User: How can a small helical binder grip a site where hydrophobic side chains lie among charges of both signs? The target is phosphoserine phosphatase from Alteromonadales.

Target sequence: MTNKYQSYAFFDVDNTLINIKSMFSFLEFYEKYSDIQHQIKKSEKAHFLELAKNNSNRNLTNKAYYQLFKGVPATHFYQCAQLWSADLINTLDSLLLESTVQQLNEHKKSGVGIVFVSGSFPELLEPIIKKLGADACLATQIVQENGVITGEIKPPQTIGDGKALAVQAFLKSHKVSAEQCYAYGDDISDAPMLHAVGSATIIIGNEHLEAEAKKHQWKILQAKN

Starting minibinder, 63 residues: MLEPQIAGLSPNVRRRSRTVWRRLLKNQGIREDSGDPDNRRRLREALAAFVKFARYLVRREAQ

This is the structural model for those sequences.
């Protein structure tokens, strides 16, 4: 299976394939669902929200997100993730971004392997992986010790440069040329992944990424939803 | 087991709850009809999580 494809298409997920910010949606669910003893500390949430508001360093924001769950029993954390993911199925079809999903399906018809690349974690991505038929997923590996979420994540962090590193390692291990591959993203933090392939496409909506796309003659899609 | 817990809820909450219940049992390998003590314990835990989740859906819909 690992050498099945001669080419791959790499997709960011949130706001590229699906009209949701899944990690924010999960956090909202978690806070409303979880018992008081497992609640996120207010100071940690405030720090995370300030980083997210500035949007100046997606790597720090992503790391701060996982730190929110430091000290939570892993069984509780993943049960919450499973509940959120199961509920997502109820609205998933209405959240799909038509233009990008069409590109994904065209790649599948052409025998191109589909790979998701996300700063989220596998348990939140599972419904869309199944729905769209992704062949692989390069996502966050959350650290737990003695059954407790530590707040740490295993490298590489699949954000920014880390997305490019993950893509490059994947292609090396599958012995596929990056020049034959495709990538899709919606945010400036996707730019390293987009630079890592021969055919890059962006979803319109981020001024900085649009400027980068014009500079490098990347394709631009309208996200229809 | 499911239907008595959701009978008085809105159509949207009932539909979402059924999806979550089926998925929760499947993901955990829990069978509703097994007499195995470990399976029955896990089924009770799953039901508790499900009831709590249904209450969350009611609160969310009310807002």
């Amino acid at each position: 299976m690992t050498n099945k494809y001669q080419s791959y298409a790499f997709f960011d997920v949130d706001n590229t394939l699906i009209n949701i910010k899944s990690m924010f949606s999960f956090l909202e669910f978690y806070e409303k669902y979880s018992d008081i003893q497992h609640q996120i500390k207010k100071s940690e949430k405030a720090h995370f929200l300030e980083l997210a508001k500035n949007n100046s360093n997606r790597n720090l924001t992503n790391k701060a997100y996982y730190q929110l769950f430091k000290g939570v029993p892993a069984t509780h954390f993943y049960q919450c993730a499973q509940l959120w993911s199961a509920d997502l199925i109820n609205t998933l079809d209405s959240l799909l971004l038509e233009s990008t999903v069409q590109q994904l399906n065209e790649h599948k018809k052409s025998g191109v392997g589909i790979v998701f690349v996300s700063g989220s974690f596998p348990e939140l991505l599972e419904p869309i992986i199944k729905k769209l038929g992704a062949d692989a997923c390069l996502a966050t590996q959350i650290v737990q010790e003695n059954g407790v979420i530590t707040g740490e994540i295993k490298p590489p962090q699949t954000i920014g440069d880390g997305k490019a590193l993950a893509v490059q390692a994947f292609l090396k291990s599958h012995k596929v040329s990056a020049e034959q591959c495709y990538a899709y993203g919606d945010d400036i933090s996707d730019a390293p992944m987009l630079h890592a392939v021969g055919s890059a496409t962006i979803i319109i909506g981020n001024e900085h990424l649009e400027a980068e796309a014009k500079k490098h003659q990347w394709k631009i899609l309208q996200a229809k939803n | 087991m499911l239907e008595p817990q959701i009978a008085g809820l809105s159509p949207n909450v009932r539909r979402r709850s059924r999806t979550v219940w089926r998925r929760l049992l499947k993901n955990q390998g829990i069978r509703e009809d097994s007499g195995d003590p470990d399976n029955r314990r896990r089924l009770r835990e799953a039901l508790a999580a499900f009831v709590k989740f249904a209450r969350y859906l009611v609160r969310r819909e009310a807002q």

Expert: It has to cover the nonpolar surface while giving nearby polar groups suitable partners. All structures and binding outcomes here come from computation, not measurement.

User: Binder Lys52, on helix 3, lies against target Tyr33, hydrogen-bonds to its backbone and salt-bridges to Asp35. Does K52V hurt binding?

Expert: Yes, predicted binding suffers greatly, and no reliable pose emerges. Valine is short and uncharged, so it probably cannot replace either polar link.

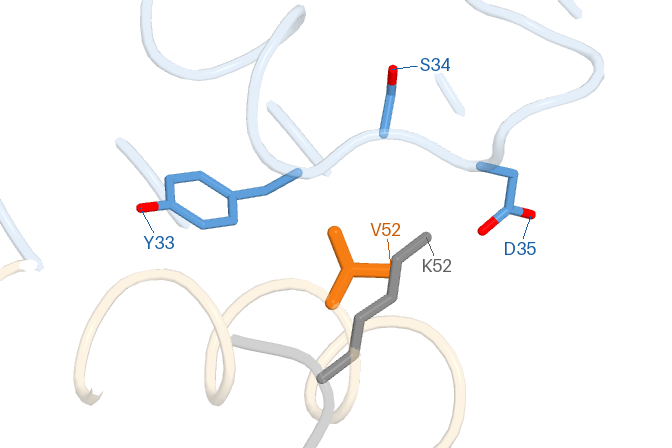
K52V is shown with the old side chain gray, the new one orange, and target Tyr33, Ser34 and Asp35 blue. In every panel, a dashed line is a polar contact in that particular model; only those that persist from model to model count as bonds in the text.

User: Binder Phe50, also on helix 3, has no consistent target contact. Is F50V an upgrade?

Expert: Yes, a large predicted upgrade, and it becomes the working design. Val50 only grazes target Leu83, while binder Leu24 and Arg60 lose interactions. The contacts don't explain the gain.

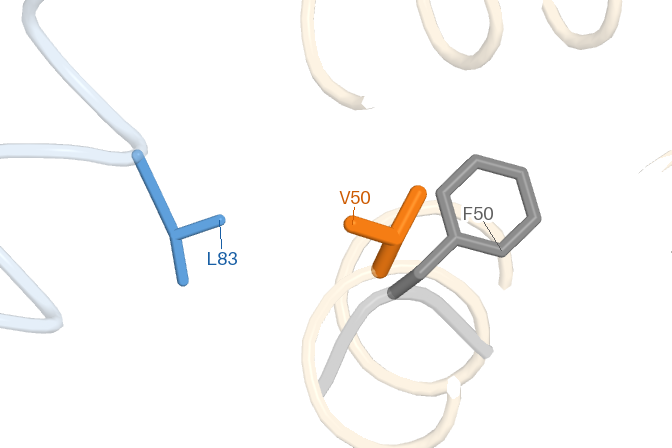
F50V is shown beside target Leu83.

User: Binder Arg23, on helix 2, meets target Ala86, Ile89 and Glu126, while Phe53 covers target Phe29, Leu83 and Asp87. Does R23K/F53K tighten or loosen binding?

Expert: It loosens sharply in the prediction, leaving no dependable pose. Burying a charge at 53 is a plausible cause, though this variant doesn't separate the edits.

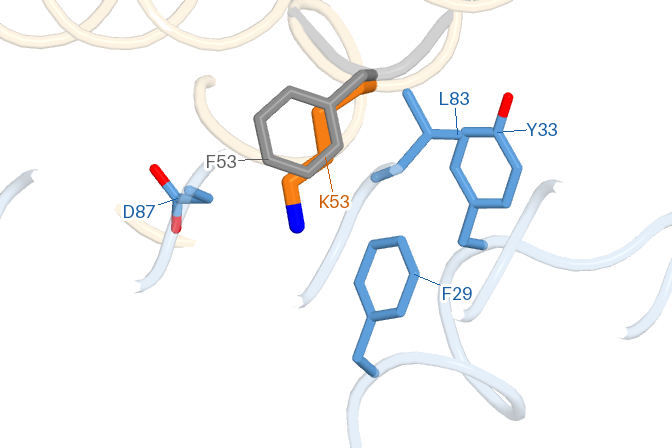
F53K is laid onto the earlier pose, near target Phe29, Tyr33, Leu83 and Asp87.

User: Binder Ala49 makes a backbone hydrogen bond to target Tyr33. Which way does affinity move with A49T?

Expert: Predicted affinity stays put, so alanine remains. Threonine rests against target Gln79 and Leu83, but the hydrogen bonds from binder positions 49 and 52 to Tyr33 disappear, perhaps an even trade.

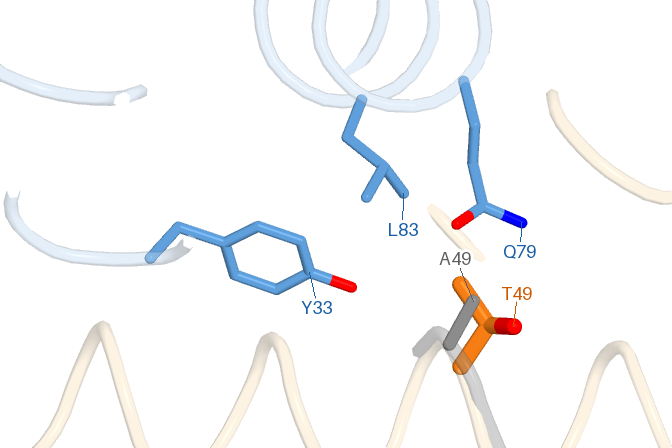
A49T appears with target Tyr33, Gln79 and Leu83.

User: Binder Arg16 salt-bridges to target Asp87 and leans on Asn90; binder Arg60 currently lacks a steady partner. Does R16S/R60Y hurt binding?

Expert: Yes, modelled binding is far weaker. Serine hydrogen-bonds to Asn90 and tyrosine meets target Lys32, but binder Phe53 and Arg59 lose contacts. The missing salt bridge may matter, though either edit could be responsible.

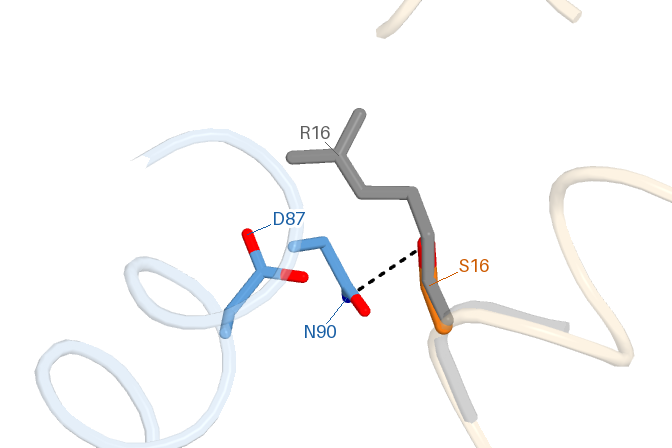
R16S is shown facing target Asp87 and Asn90.

User: Binder Arg15 hydrogen-bonds to target Asn90, beside Arg16's salt bridge. Is R15E/R16Q an upgrade?

Expert: No, it's a predicted downgrade. Glu15 finds no lasting partner, Gln16 merely brushes Asn90, and binder Thr19 loses its hydrogen bond. Removing positive charge near target Asp87 is probably unfavorable.

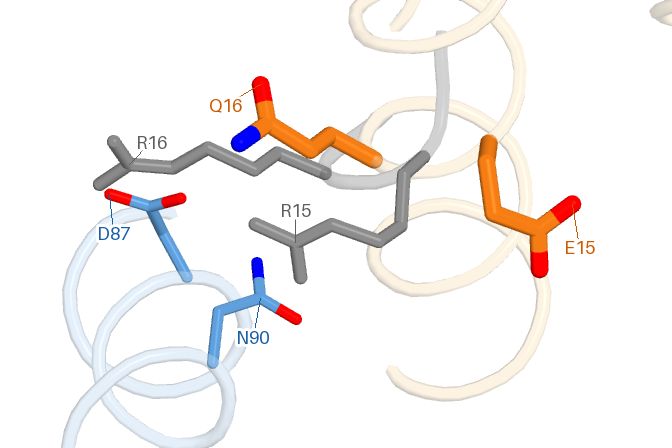
R15E/R16Q appears opposite target Asp87 and Asn90.

User: Binder Tyr56, on helix 3, lies against target Phe29 and Lys32. With Y56N, is binding tightened or loosened?

Expert: Greatly loosened, by the look of the prediction. Asparagine only skims target Lys32 and Tyr33, and binder Phe53 and Arg59 lose contacts too. The broad ring likely covers nonpolar surface that a small amide cannot.

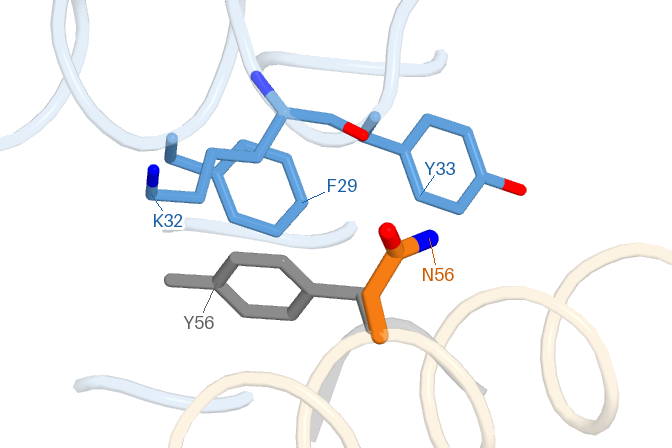
Y56N is drawn with target Phe29, Lys32 and Tyr33.

User: Binder Thr19 touches target Ile89 and hydrogen-bonds to Asn90. Binder Arg23 pairs with target Glu126 but sits near positive Lys130. Where does affinity go with T19I/R23E?

Expert: Essentially nowhere, as computed, so neither edit is kept. Both positions retain their packing but lose their polar links. Relief of repulsion from Lys130, or added packing by binder Leu24 and Phe53, may compensate.

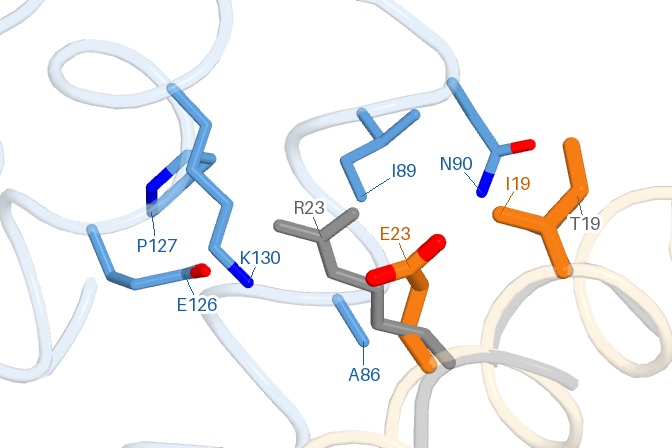
T19I/R23E is shown near target Ile89, Asn90, Glu126 and Lys130.

User: Binder Gln28, on helix 2, hydrogen-bonds to target Gln82. Does Q28H hurt binding?

Expert: No, predicted binding is essentially unchanged, and glutamine stays. Histidine bonds to the same partner, which probably explains the tie.

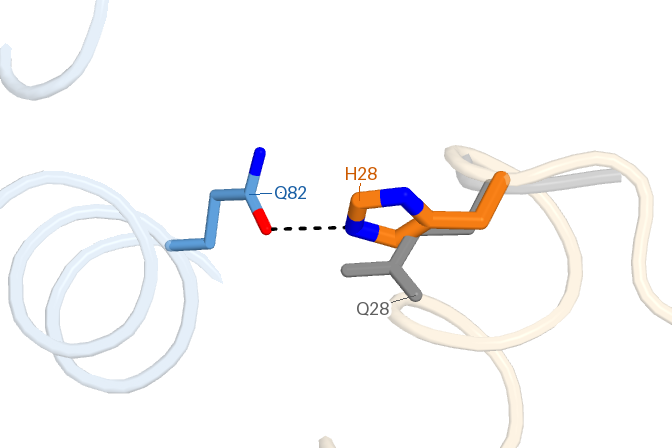
Q28H appears beside target Gln82.

User: Binder Leu24 only grazes target Gln82 and Leu83, next to Arg23's bridge to target Glu126. Is R23K/L24Y an upgrade?

Expert: Yes, it's a predicted upgrade, and both edits join the working design. Lysine preserves arginine's contacts, while tyrosine spreads over target Gln79, Gln82 and Leu83 and hydrogen-bonds to Gln79. That wider coverage may explain the pair's gain.

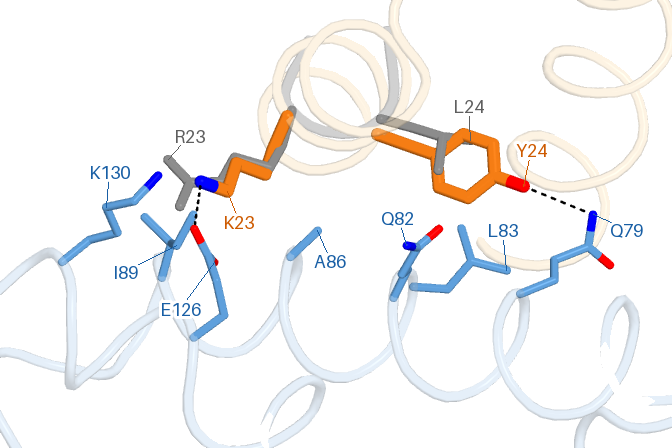
R23K/L24Y is drawn with target Gln79, Gln82, Leu83 and Glu126.

User: Binder Thr19 still contacts target Ile89 and Asn90. Does T19I alone tighten or loosen binding?

Expert: It loosens modelled binding. Isoleucine stays against Asn90 but loses the hydrogen bond and the Ile89 contact. Threonine's hydroxyl seems useful, and its loss may have been offset in the earlier paired variant.

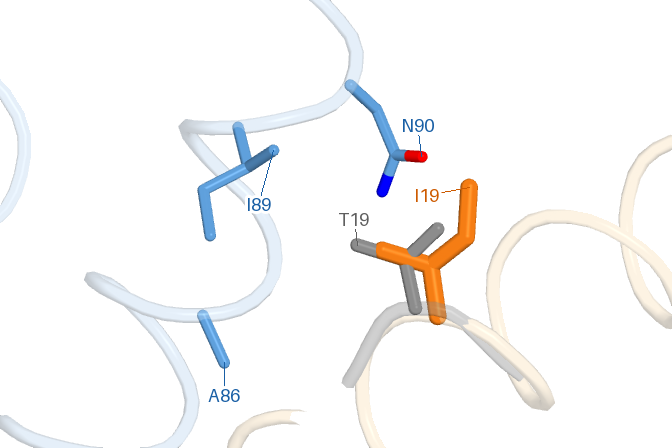
T19I is shown near target Ala86, Ile89 and Asn90.

User: Binder Tyr24 covers target Gln79, Gln82 and Leu83. Which direction does affinity move with Y24R?

Expert: Steeply downward in the prediction, with no trustworthy pose. A flexible, charged side chain is probably a poor substitute for a ring against Leu83.

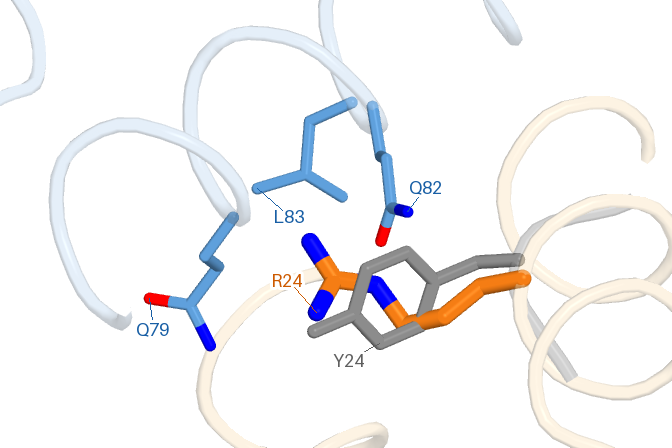
Y24R is laid onto the earlier pose, beside target Gln79, Gln82 and Leu83.

User: Binder Val50 just brushes target Leu83. Does V50T hurt binding?

Expert: Yes, it is expected to hurt. Threonine keeps no consistent target contact. Since it resembles valine in size, and phenylalanine also fares worse, this position seems to prefer something both compact and nonpolar.

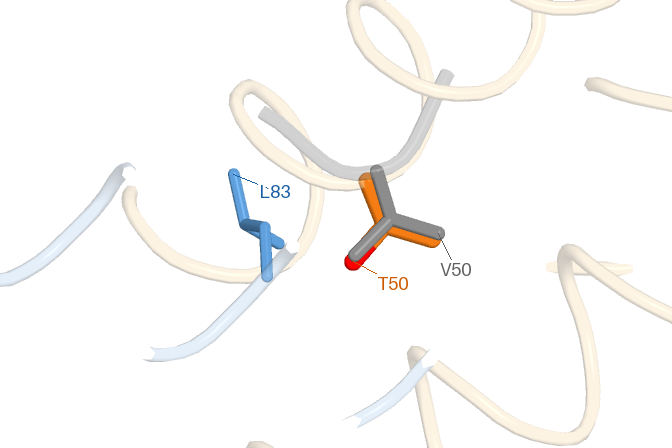
V50T appears next to target Leu83.

User: Binder Asn27, on helix 2, lightly touches target Glu126, and the binder's terminal Gln63 grazes target Lys32. Is N27Y/Q63V an upgrade?

Expert: No, it's a predicted sideways move and isn't kept. Tyrosine contacts target Gln82, Ser85 and Ala86 and hydrogen-bonds to Glu126, while valine has no steady partner. Binder Lys23 loses its bridge to Glu126, possibly cancelling any benefit.

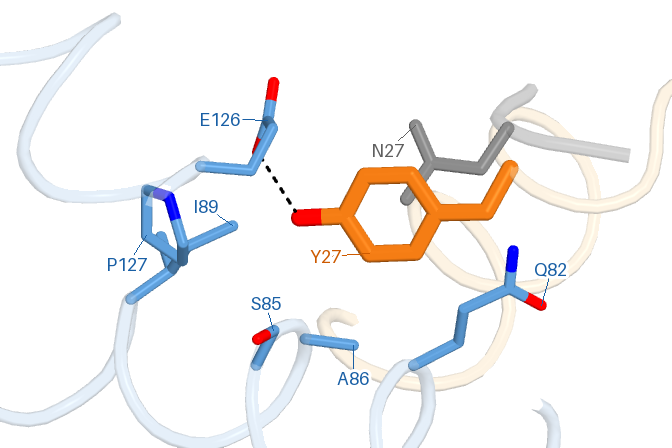
N27Y is shown among target Gln82, Ser85, Ala86 and Glu126.

User: Binder Gln28 hydrogen-bonds to target Gln82, and in this working design Arg60 salt-bridges to target Asp87. With Q28N/R60E, is binding tightened or loosened?

Expert: Tightened, according to the prediction, so both edits are carried forward. Asparagine keeps the Gln82 bond, glutamate forms a salt bridge with target Lys32, and binder Val20 reaches target Leu83. The new charge pairing may help, but neither edit is tested alone.

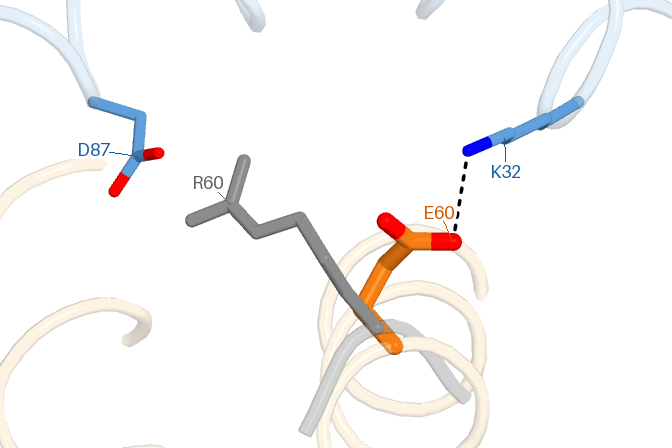
R60E is drawn with target Lys32 and Asp87.

User: Binder Lys23 rests on target Ala86 and Ile89 and pairs with Glu126. Which way does affinity move with K23R?

Expert: Computed affinity holds level, and lysine stays. Arginine makes the same contacts, suggesting that F53K causes the drop seen with R23K/F53K.

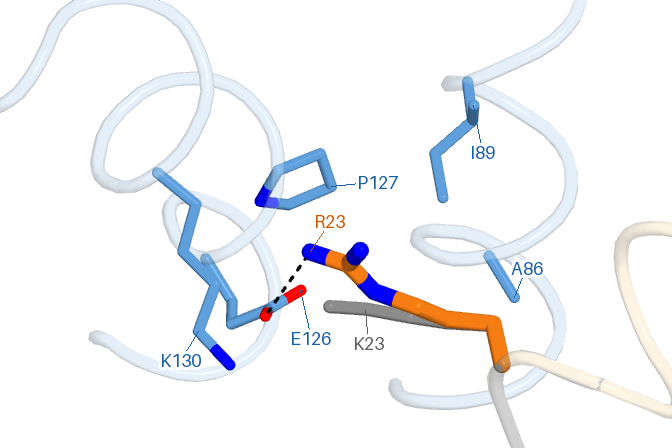
K23R appears with target Ala86, Ile89, Glu126 and Lys130.

User: Binder Leu57, on helix 3, scarcely reaches target Asp87, while Lys23 keeps those same partners. Does K23R/L57Y hurt binding?

Expert: Yes, predicted binding falls sharply. Arginine again preserves the contacts, and tyrosine hydrogen-bonds to Asp87, but binder Val20 and Glu60 lose packing against target Leu83 and Lys32, respectively. Since K23R alone is neutral, the bulkier tyrosine probably unsettles the fit.

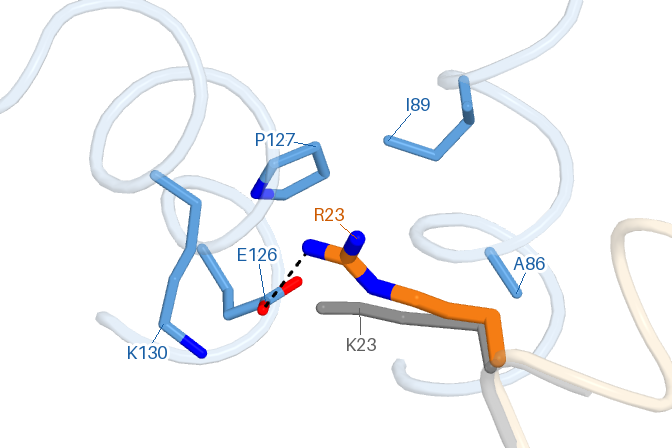
K23R is shown in this paired variant near target Ala86, Ile89, Glu126 and Lys130.

User: Which design comes out best overall?

Expert: The one carrying R23K/L24Y/Q28N/F50V/R60E. It is predicted to bind far better than the start, with a confidently modelled interface.

Final sequence: MLEPQIAGLSPNVRRRSRTVWRKYLKNNGIREDSGDPDNRRRLREALAAVVKFARYLVREEAQ

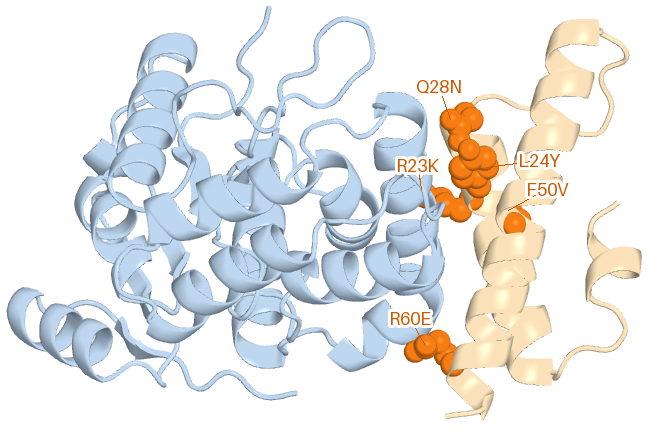
The final complex shows the target in pale blue and the binder in pale orange, with side chains that differ from the start as orange spheres.

User: What does this target want from a binder?

Expert: The predictions favor aromatic rings at binder positions 24, 53 and 56, covering the surface around target Leu83 and Phe29, with a compact nonpolar residue at 50.

Around that center, they favor matched polar partners: binder Arg16 with target Asp87, binder Thr19 with target Asn90, binder Lys52 with target Tyr33 and Asp35, and probably binder Glu60 with target Lys32. Binder position 23 accepts lysine or arginine, and 28 accommodates several side chains that hydrogen-bond to target Gln82.

They argue against replacing the rings with charged or small polar residues, stripping positive charge from around 16 or from 52, and placing a bulky ring at 50 or 57. A new contact is not enough in itself, since it can cost existing ones elsewhere.